A binder for this site has to cover a chemically mixed surface, where helix, strand and loop bring nonpolar side chains close to charged groups and backbone. Burying the nonpolar parts pays only if the polar parts still find partners or water. The target is a peptidase S24/S26A/S26B/S26C domain-containing protein from Jeotgalibacillus malaysiensis, and the binder is a 65-residue minibinder. Every structure here, and every verdict on whether an edit helps, hurts or changes nothing, comes from computation rather than measurement.

Target sequence: MNLSEAGLELFRKHLDVSGTFEMSGKGTSMFPLIIEGERCVFKSVSGQVFTPGSIYLYADDQGRFVVHRLIYEKQSGLYLKGDANLGMDPVIKADQVIGELMKVKKQSKWVGPNDGMWKVHAHLLQRHWYRKCIVRLSKKKR

Starting binder: MTKEEKKKKLDKLYDNHPELRENFKRLDFPDGSADDFEKSAEAQLKKIFKDNPKAYEEFKKILEA

The starting binder cannot be placed on the target with confidence. Each variant is built on, and compared with, the best design so far, called the parent sequence.

Engineered into the parent sequence, Y56K is predicted to leave binding about the same. It swaps an aromatic ring in the binder's fourth helix for a flexible cation. Neither version docks convincingly, so there are no reliable contacts to compare, and Y56 stays.

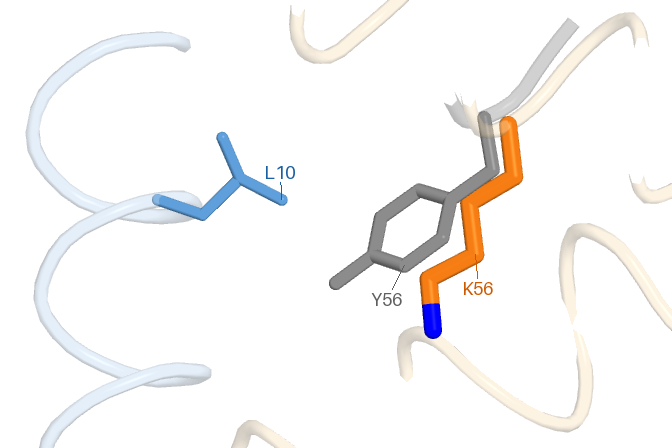
Y56K near target L10, with the old side chain gray, the new one orange and target residues blue. Throughout, dashed lines are the polar contacts of just the one model drawn; the discussion ignores those that don't recur across predictions.

For the D28E variant, predicted affinity improves. One extra methylene lengthens this acidic loop residue, and the binder now takes a credible pose with E28 against target K26. Longer reach may help, though the lack of a reliable earlier pose leaves the cause open. D28E enters the parent sequence.

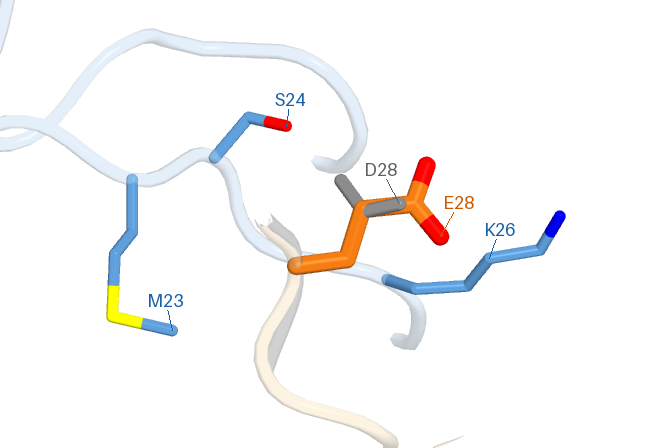
D28E with target M23, S24 and K26.

Here is what L63V does in the model: it lowers affinity. L63, in the fourth helix, lies against target L10, K13, H14 and V17, and with valine the pose becomes uncertain. A shorter, beta-branched side chain probably covers this helical face less well and is also less suited to a helix. L63 stays.

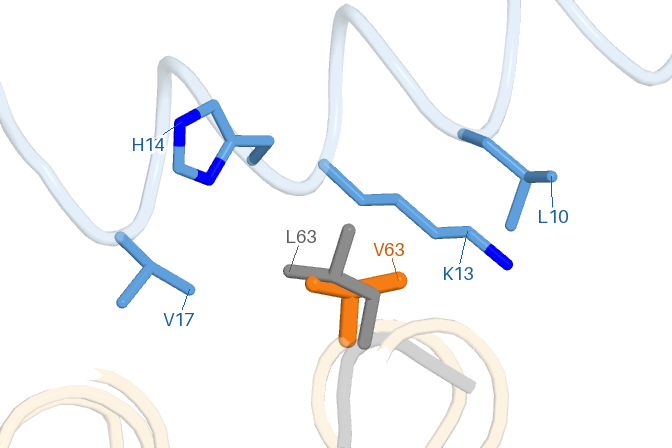
L63V with target L10, K13, H14 and V17.

The F29W/F59Y variant looks like an improvement in predicted binding. Loop residue W29 keeps the phenylalanine's contacts with target M23, S24, G25, I34, C40, F42, F65 and V67, plus its backbone hydrogen bonds to target S24 and K26. In the fourth helix, Y59 still rests on target H14 and adds a hydrogen bond to it. Binder L45 gains target L10, while binder D31 loses a backbone bond to target K26. A fuller pocket or the new hydroxyl could be responsible, and both edits are carried forward.

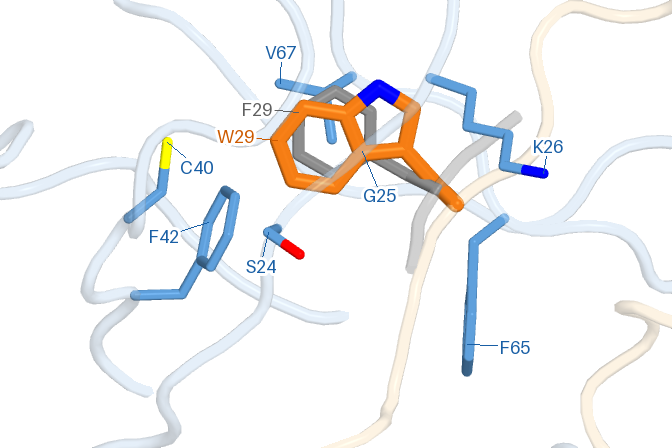
F29W with target S24, G25, K26, C40, F42, F65 and V67.

Introduced together, K25E/D31Q are predicted to loosen binding sharply. Position 25, in the second helix, keeps its backbone hydrogen bond to target R39 despite the charge reversal. Loop residue Q31 keeps contact with target K26, adds target G27 and hydrogen bonds to target S29. These contacts do not explain the decline, although losing an acid beside target K26 could contribute. Neither edit is kept.

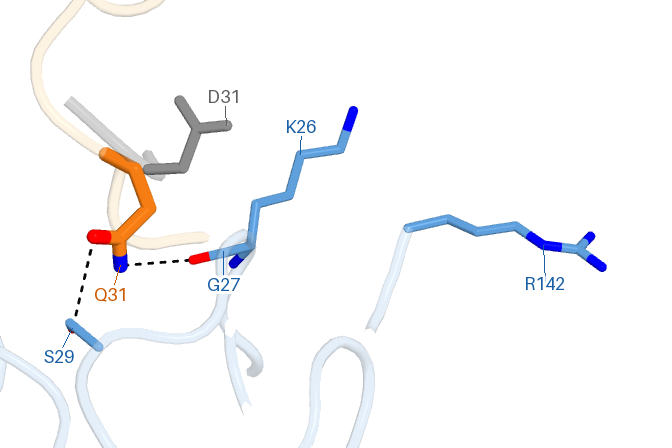
D31Q with target K26, G27, S29 and R142.

For P30D/L45Q, computed affinity falls steeply. Loop residue P30 trades its packing against target F65 for a backbone hydrogen bond from D30. In the third helix, L45 covers target G7, L10 and F11, whereas Q45 reaches only G7 and bonds to its backbone. The new polar contacts seem poor compensation for nonpolar cover and proline's rigidity, and the pair is dropped.

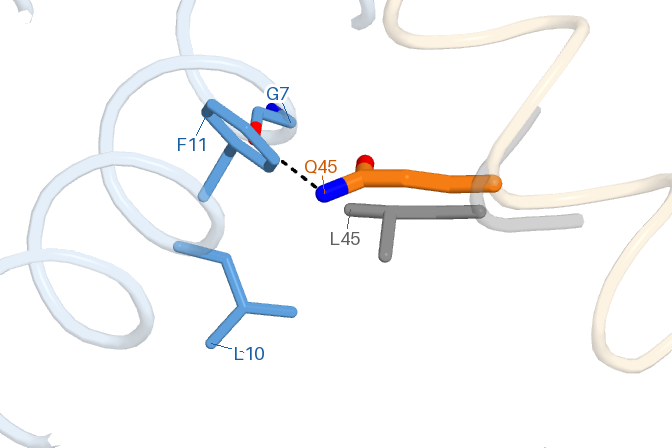
L45Q with target G7, L10 and F11.

The effect of W29G/D31S is a large drop in predicted affinity. Glycine removes the ring that fills the target's nonpolar pocket, serine removes the acid beside target K26, and no dependable pose remains. The emptied pocket is the likelier cause, but the edits are not separated. The parent sequence stands.

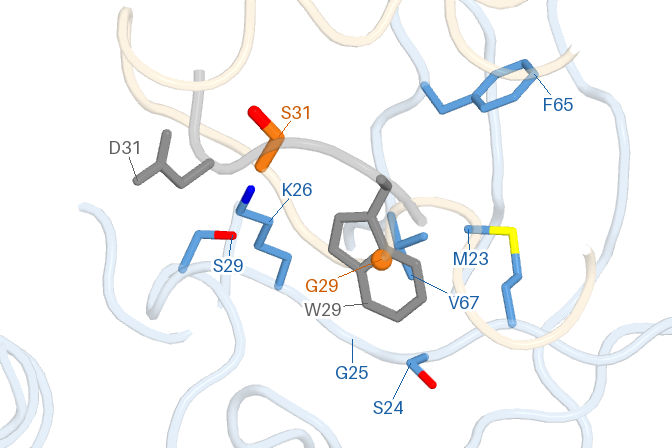
W29G/D31S with target M23, S24, G25, K26, S29, F65 and V67.

F24R/L45M looks like a long step backward in the model. F24, in the second helix, lies against target H14 and F21, while L45 covers target G7, L10 and F11. With a cation at one position and a more flexible chain at the other, the binder no longer docks reliably. Either change could disturb the nonpolar packing, and both are discarded.

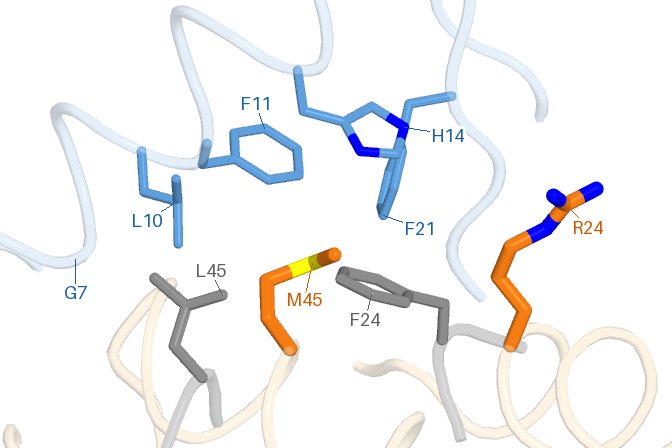
F24R/L45M with target G7, L10, F11, H14 and F21.

Built into the parent sequence, L27N/E42Y is predicted to weaken binding greatly. Loop residue L27 sits against target F11, F21 and M23 and makes a backbone bond to target S24, but N27 only grazes target E22. In the third helix, Y42 keeps target L3 and loses the glutamate's contact and hydrogen bond with target G7. The pose shifts, and the salt bridge from binder K3 to target D16 disappears. A polar amide plausibly suits the leucine's greasy site poorly, though Y42 may share the blame. Neither is retained.

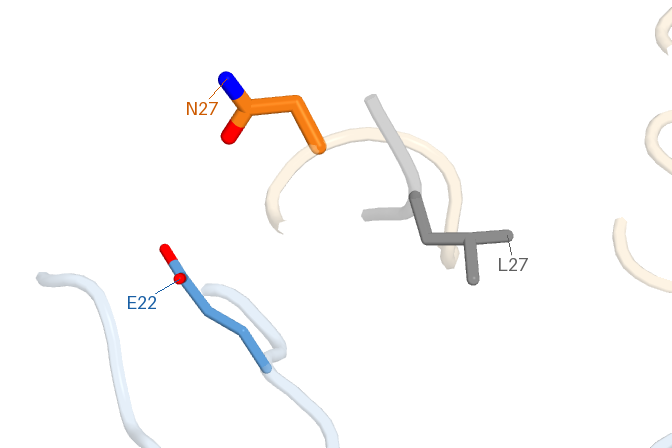
L27N with target E22, the old binder laid onto the new pose.

For the F24M variant, modelled affinity declines heavily. Methionine still touches target H14 but loses target F21, and the hydrogen bond from binder Y14 to target H14 also goes. This single edit suggests that nonpolar character is not enough here, and that the broad, flat ring is what spans both target residues. F24 stays.

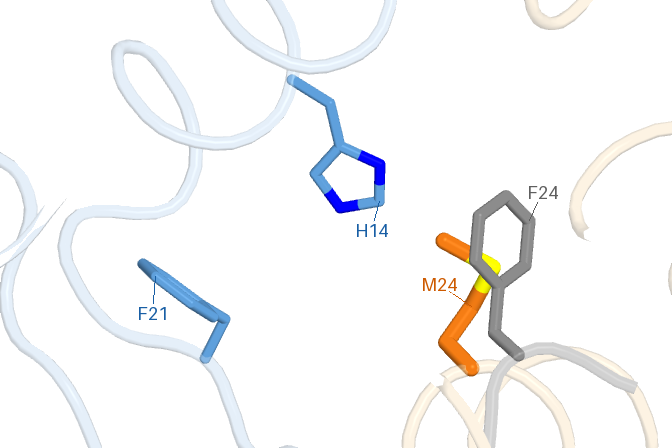
F24M with target H14 and F21.

As for A41S/E64K, it lowers predicted affinity. A41, in the third helix, touches target F11 and F65 and makes a backbone bond to target G63. Serine keeps only F65 of these and bonds to the backbone of target L8. Near the binder's end, K64 settles against target L10 as binder Y56 loses it. A hydroxyl may be unwelcome among the phenylalanines, but the lysine's share is unknown. The pair is set aside.

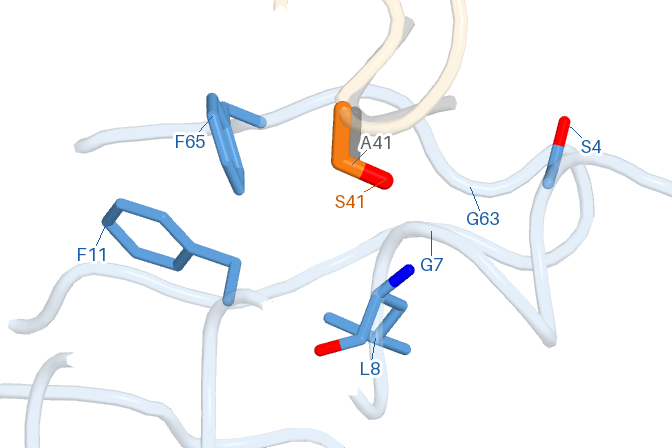
A41S with target S4, G7, L8, F11, G63 and F65.

E28S looks like a wash in the calculation. In the current parent sequence, E28 only brushes target M23, S24, K26 and F65, and serine brushes all of these except K26. The negative charge therefore seems dispensable in this background. With no clear gain, E28 stays.

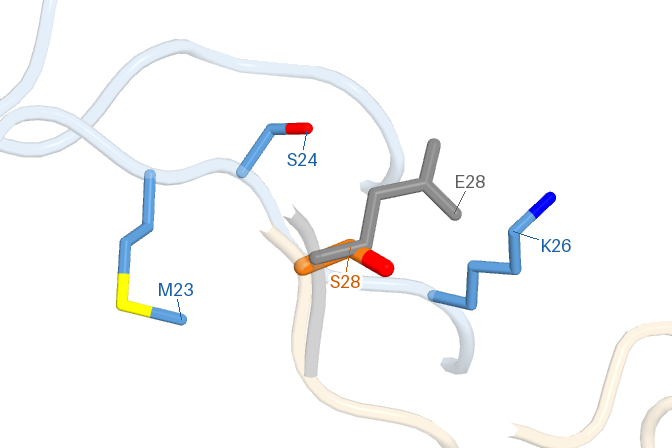
E28S with target M23, S24 and K26.

Placed in the third helix, Q44K/K46G is predicted to loosen binding substantially. K44 makes firmer contact with target F65 than the glutamine does, and position 46 has no lasting target contact in either form. The interface does not account for the loss. Glycine may destabilize the helix, although it is not tested alone, and neither edit goes forward.

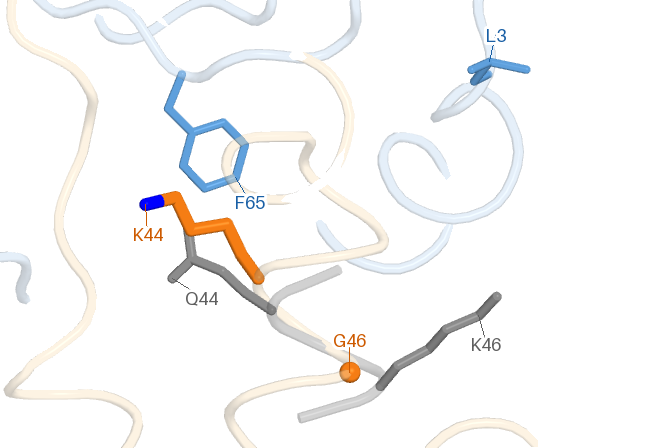
Q44K/K46G with target L3 and F65.

For L27W, expected affinity declines. Tryptophan keeps the leucine's contacts with target F11, F21 and M23 and its backbone bond to target S24, and also reaches target F65. Binder A41, however, loses F65, and binder Y56 loses target L10. The bulky ring may displace its neighbours from a site that leucine already fits. L27 stays.

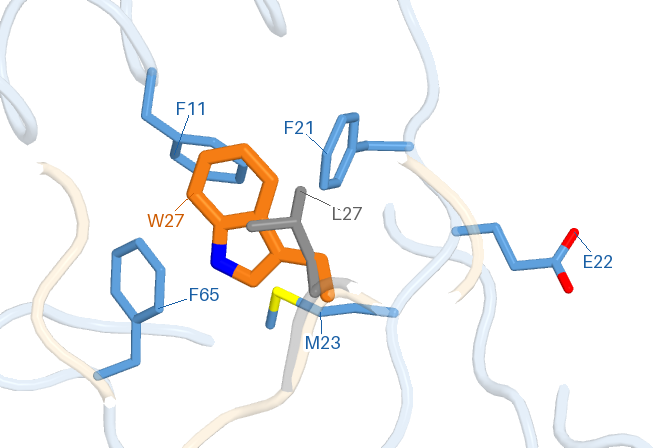
L27W with target F11, F21, E22, M23 and F65.

Here is what D31E does: it reduces predicted affinity. The longer acid leaves target K26, touches target G27 and forms a salt bridge with R142, the target's last residue. An ion pair with a probably mobile chain end may be worth little, while aspartate may better suit the binder's loop. D31 stays.

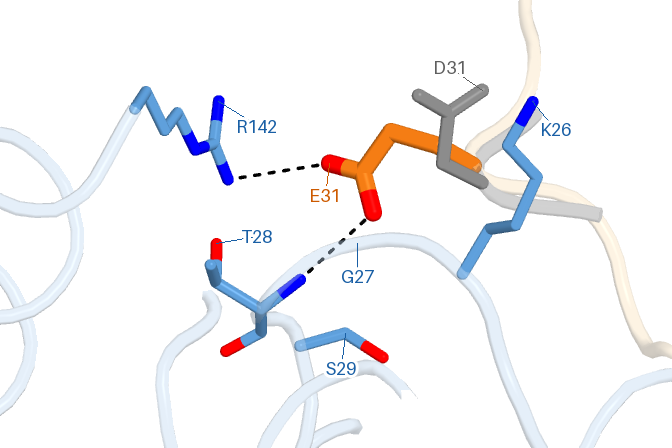
D31E with target K26, G27, T28, S29 and R142.

K25P looks like a major setback for predicted binding. K25 hydrogen bonds through its backbone to target R39, and with proline the pose is no longer trustworthy. Proline lacks an amide hydrogen and restricts the backbone, so it probably distorts the second helix just ahead of the binding loop. The edit is dropped.

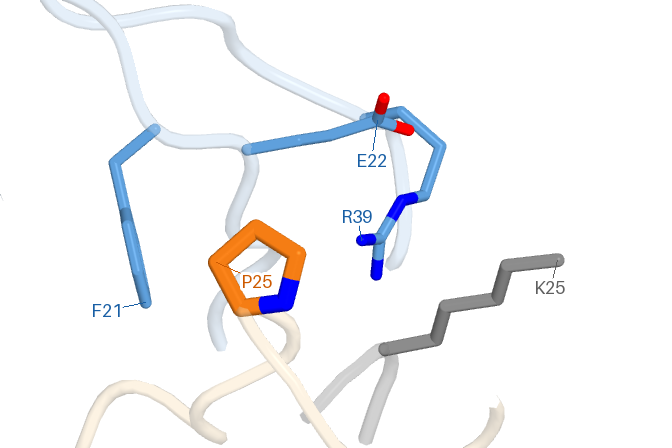
K25P with target F21, E22 and R39, the variant laid onto the earlier design's pose.

Engineered into the parent sequence, W29G/I48V is predicted to weaken binding severely. I48, in the third helix, has no persistent target contact, whereas W29 touches a whole pocket. Reliable docking is lost, as with W29G/D31S. The shared glycine points to the missing ring as the cause, although each variant carries a second edit. Both parent residues stay.

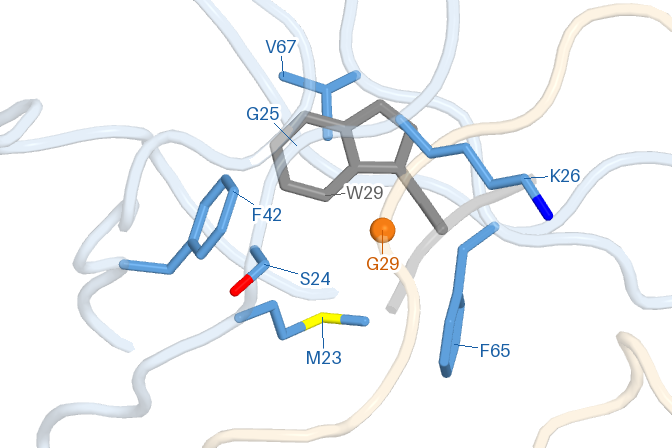
W29G with target M23, S24, G25, K26, F42, F65 and V67.

For E28D, computed affinity declines. This reversal agrees with the earlier gain from D28E, yet both acids only skim target M23, S24, K26 and F65, so the contacts offer no explanation. Since serine is tolerated, the problem seems specific to aspartate, perhaps a charge held too near the loop backbone. E28 stays.

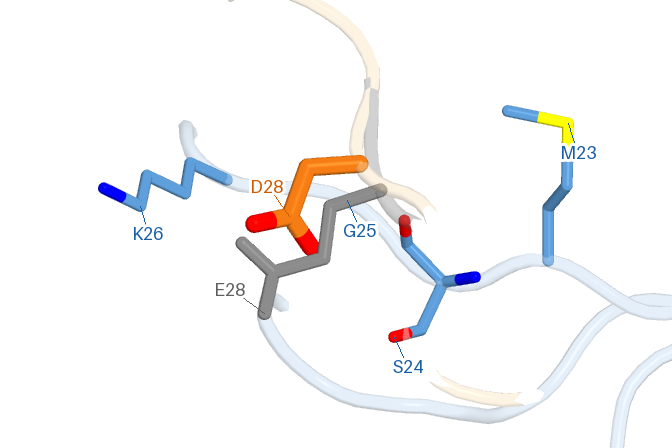
E28D with target M23, S24, G25 and K26.

What A41I does is raise predicted affinity by a large margin. Isoleucine keeps target F65 and the backbone bond to target G63, gives up target F11, and adds packing against target G7, A59, G63 and R64. It appears to fill space between the target's helix and sheet that alanine leaves open. Binder E28 gains a salt bridge to target K26 and binder Y59 reaches target L10, although the hydrogen bonds from binder Y14 to target H14 and binder L27 to target S24 are lost. A41I is kept.

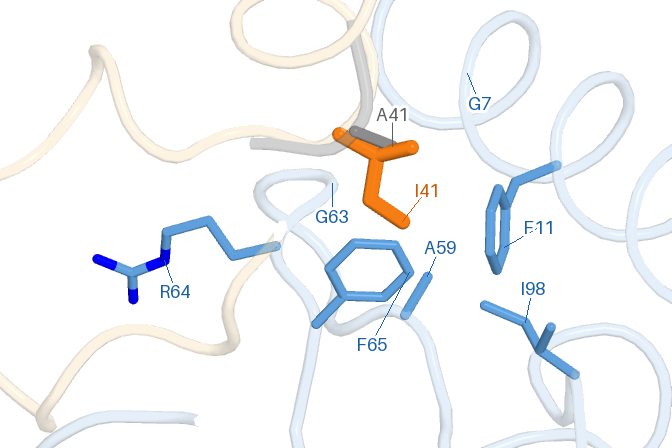
A41I with target G7, F11, A59, G63, R64, F65 and I98.

The best design overall is D28E/F29W/A41I/F59Y. Its modelled interface is confident, and it is predicted to bind far better than the starting binder.

Final binder: MTKEEKKKKLDKLYDNHPELRENFKRLEWPDGSADDFEKSIEAQLKKIFKDNPKAYEEYKKILEA

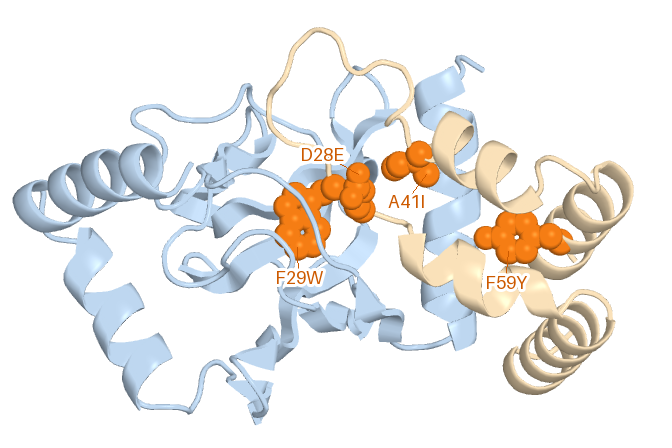
The final complex, with the target pale blue, the binder pale orange and side chains that differ from the start as orange spheres.

Against this target, the predictions favor well-fitted nonpolar side chains on several neighbouring patches. Binder position 29 needs a large aromatic for the pocket lined by target M23, I34, C40, F42, F65 and V67, with its backbone paired to target S24 and K26. Position 41 does best with isoleucine beside target G7, A59 and F65. Phenylalanine at 24 spans target H14 and F21, and leucine at 27 fits target F11 and F21. Along the target's helix, binder L45, Y56, Y59 and L63 cover L10, with Y59 also hydrogen bonding to target H14 and L63 extending to target V17. At the edges, binder K3 pairs with target D16, and binder E28 and D31 flank target K26.

The predictions disfavor shrinking the side chains at binder positions 29 and 63, replacing the ring at 24, enlarging 27 to tryptophan, and placing aspartate at 28, glutamate at 31 or proline at 25. Polar residues at 27, 41 and 45 and glycine at 46 are also suspect, though each is seen only alongside another edit. Several variants gain a hydrogen bond or salt bridge and still fare worse, so such bonds seem worth adding only when the existing packing and loop shape survive.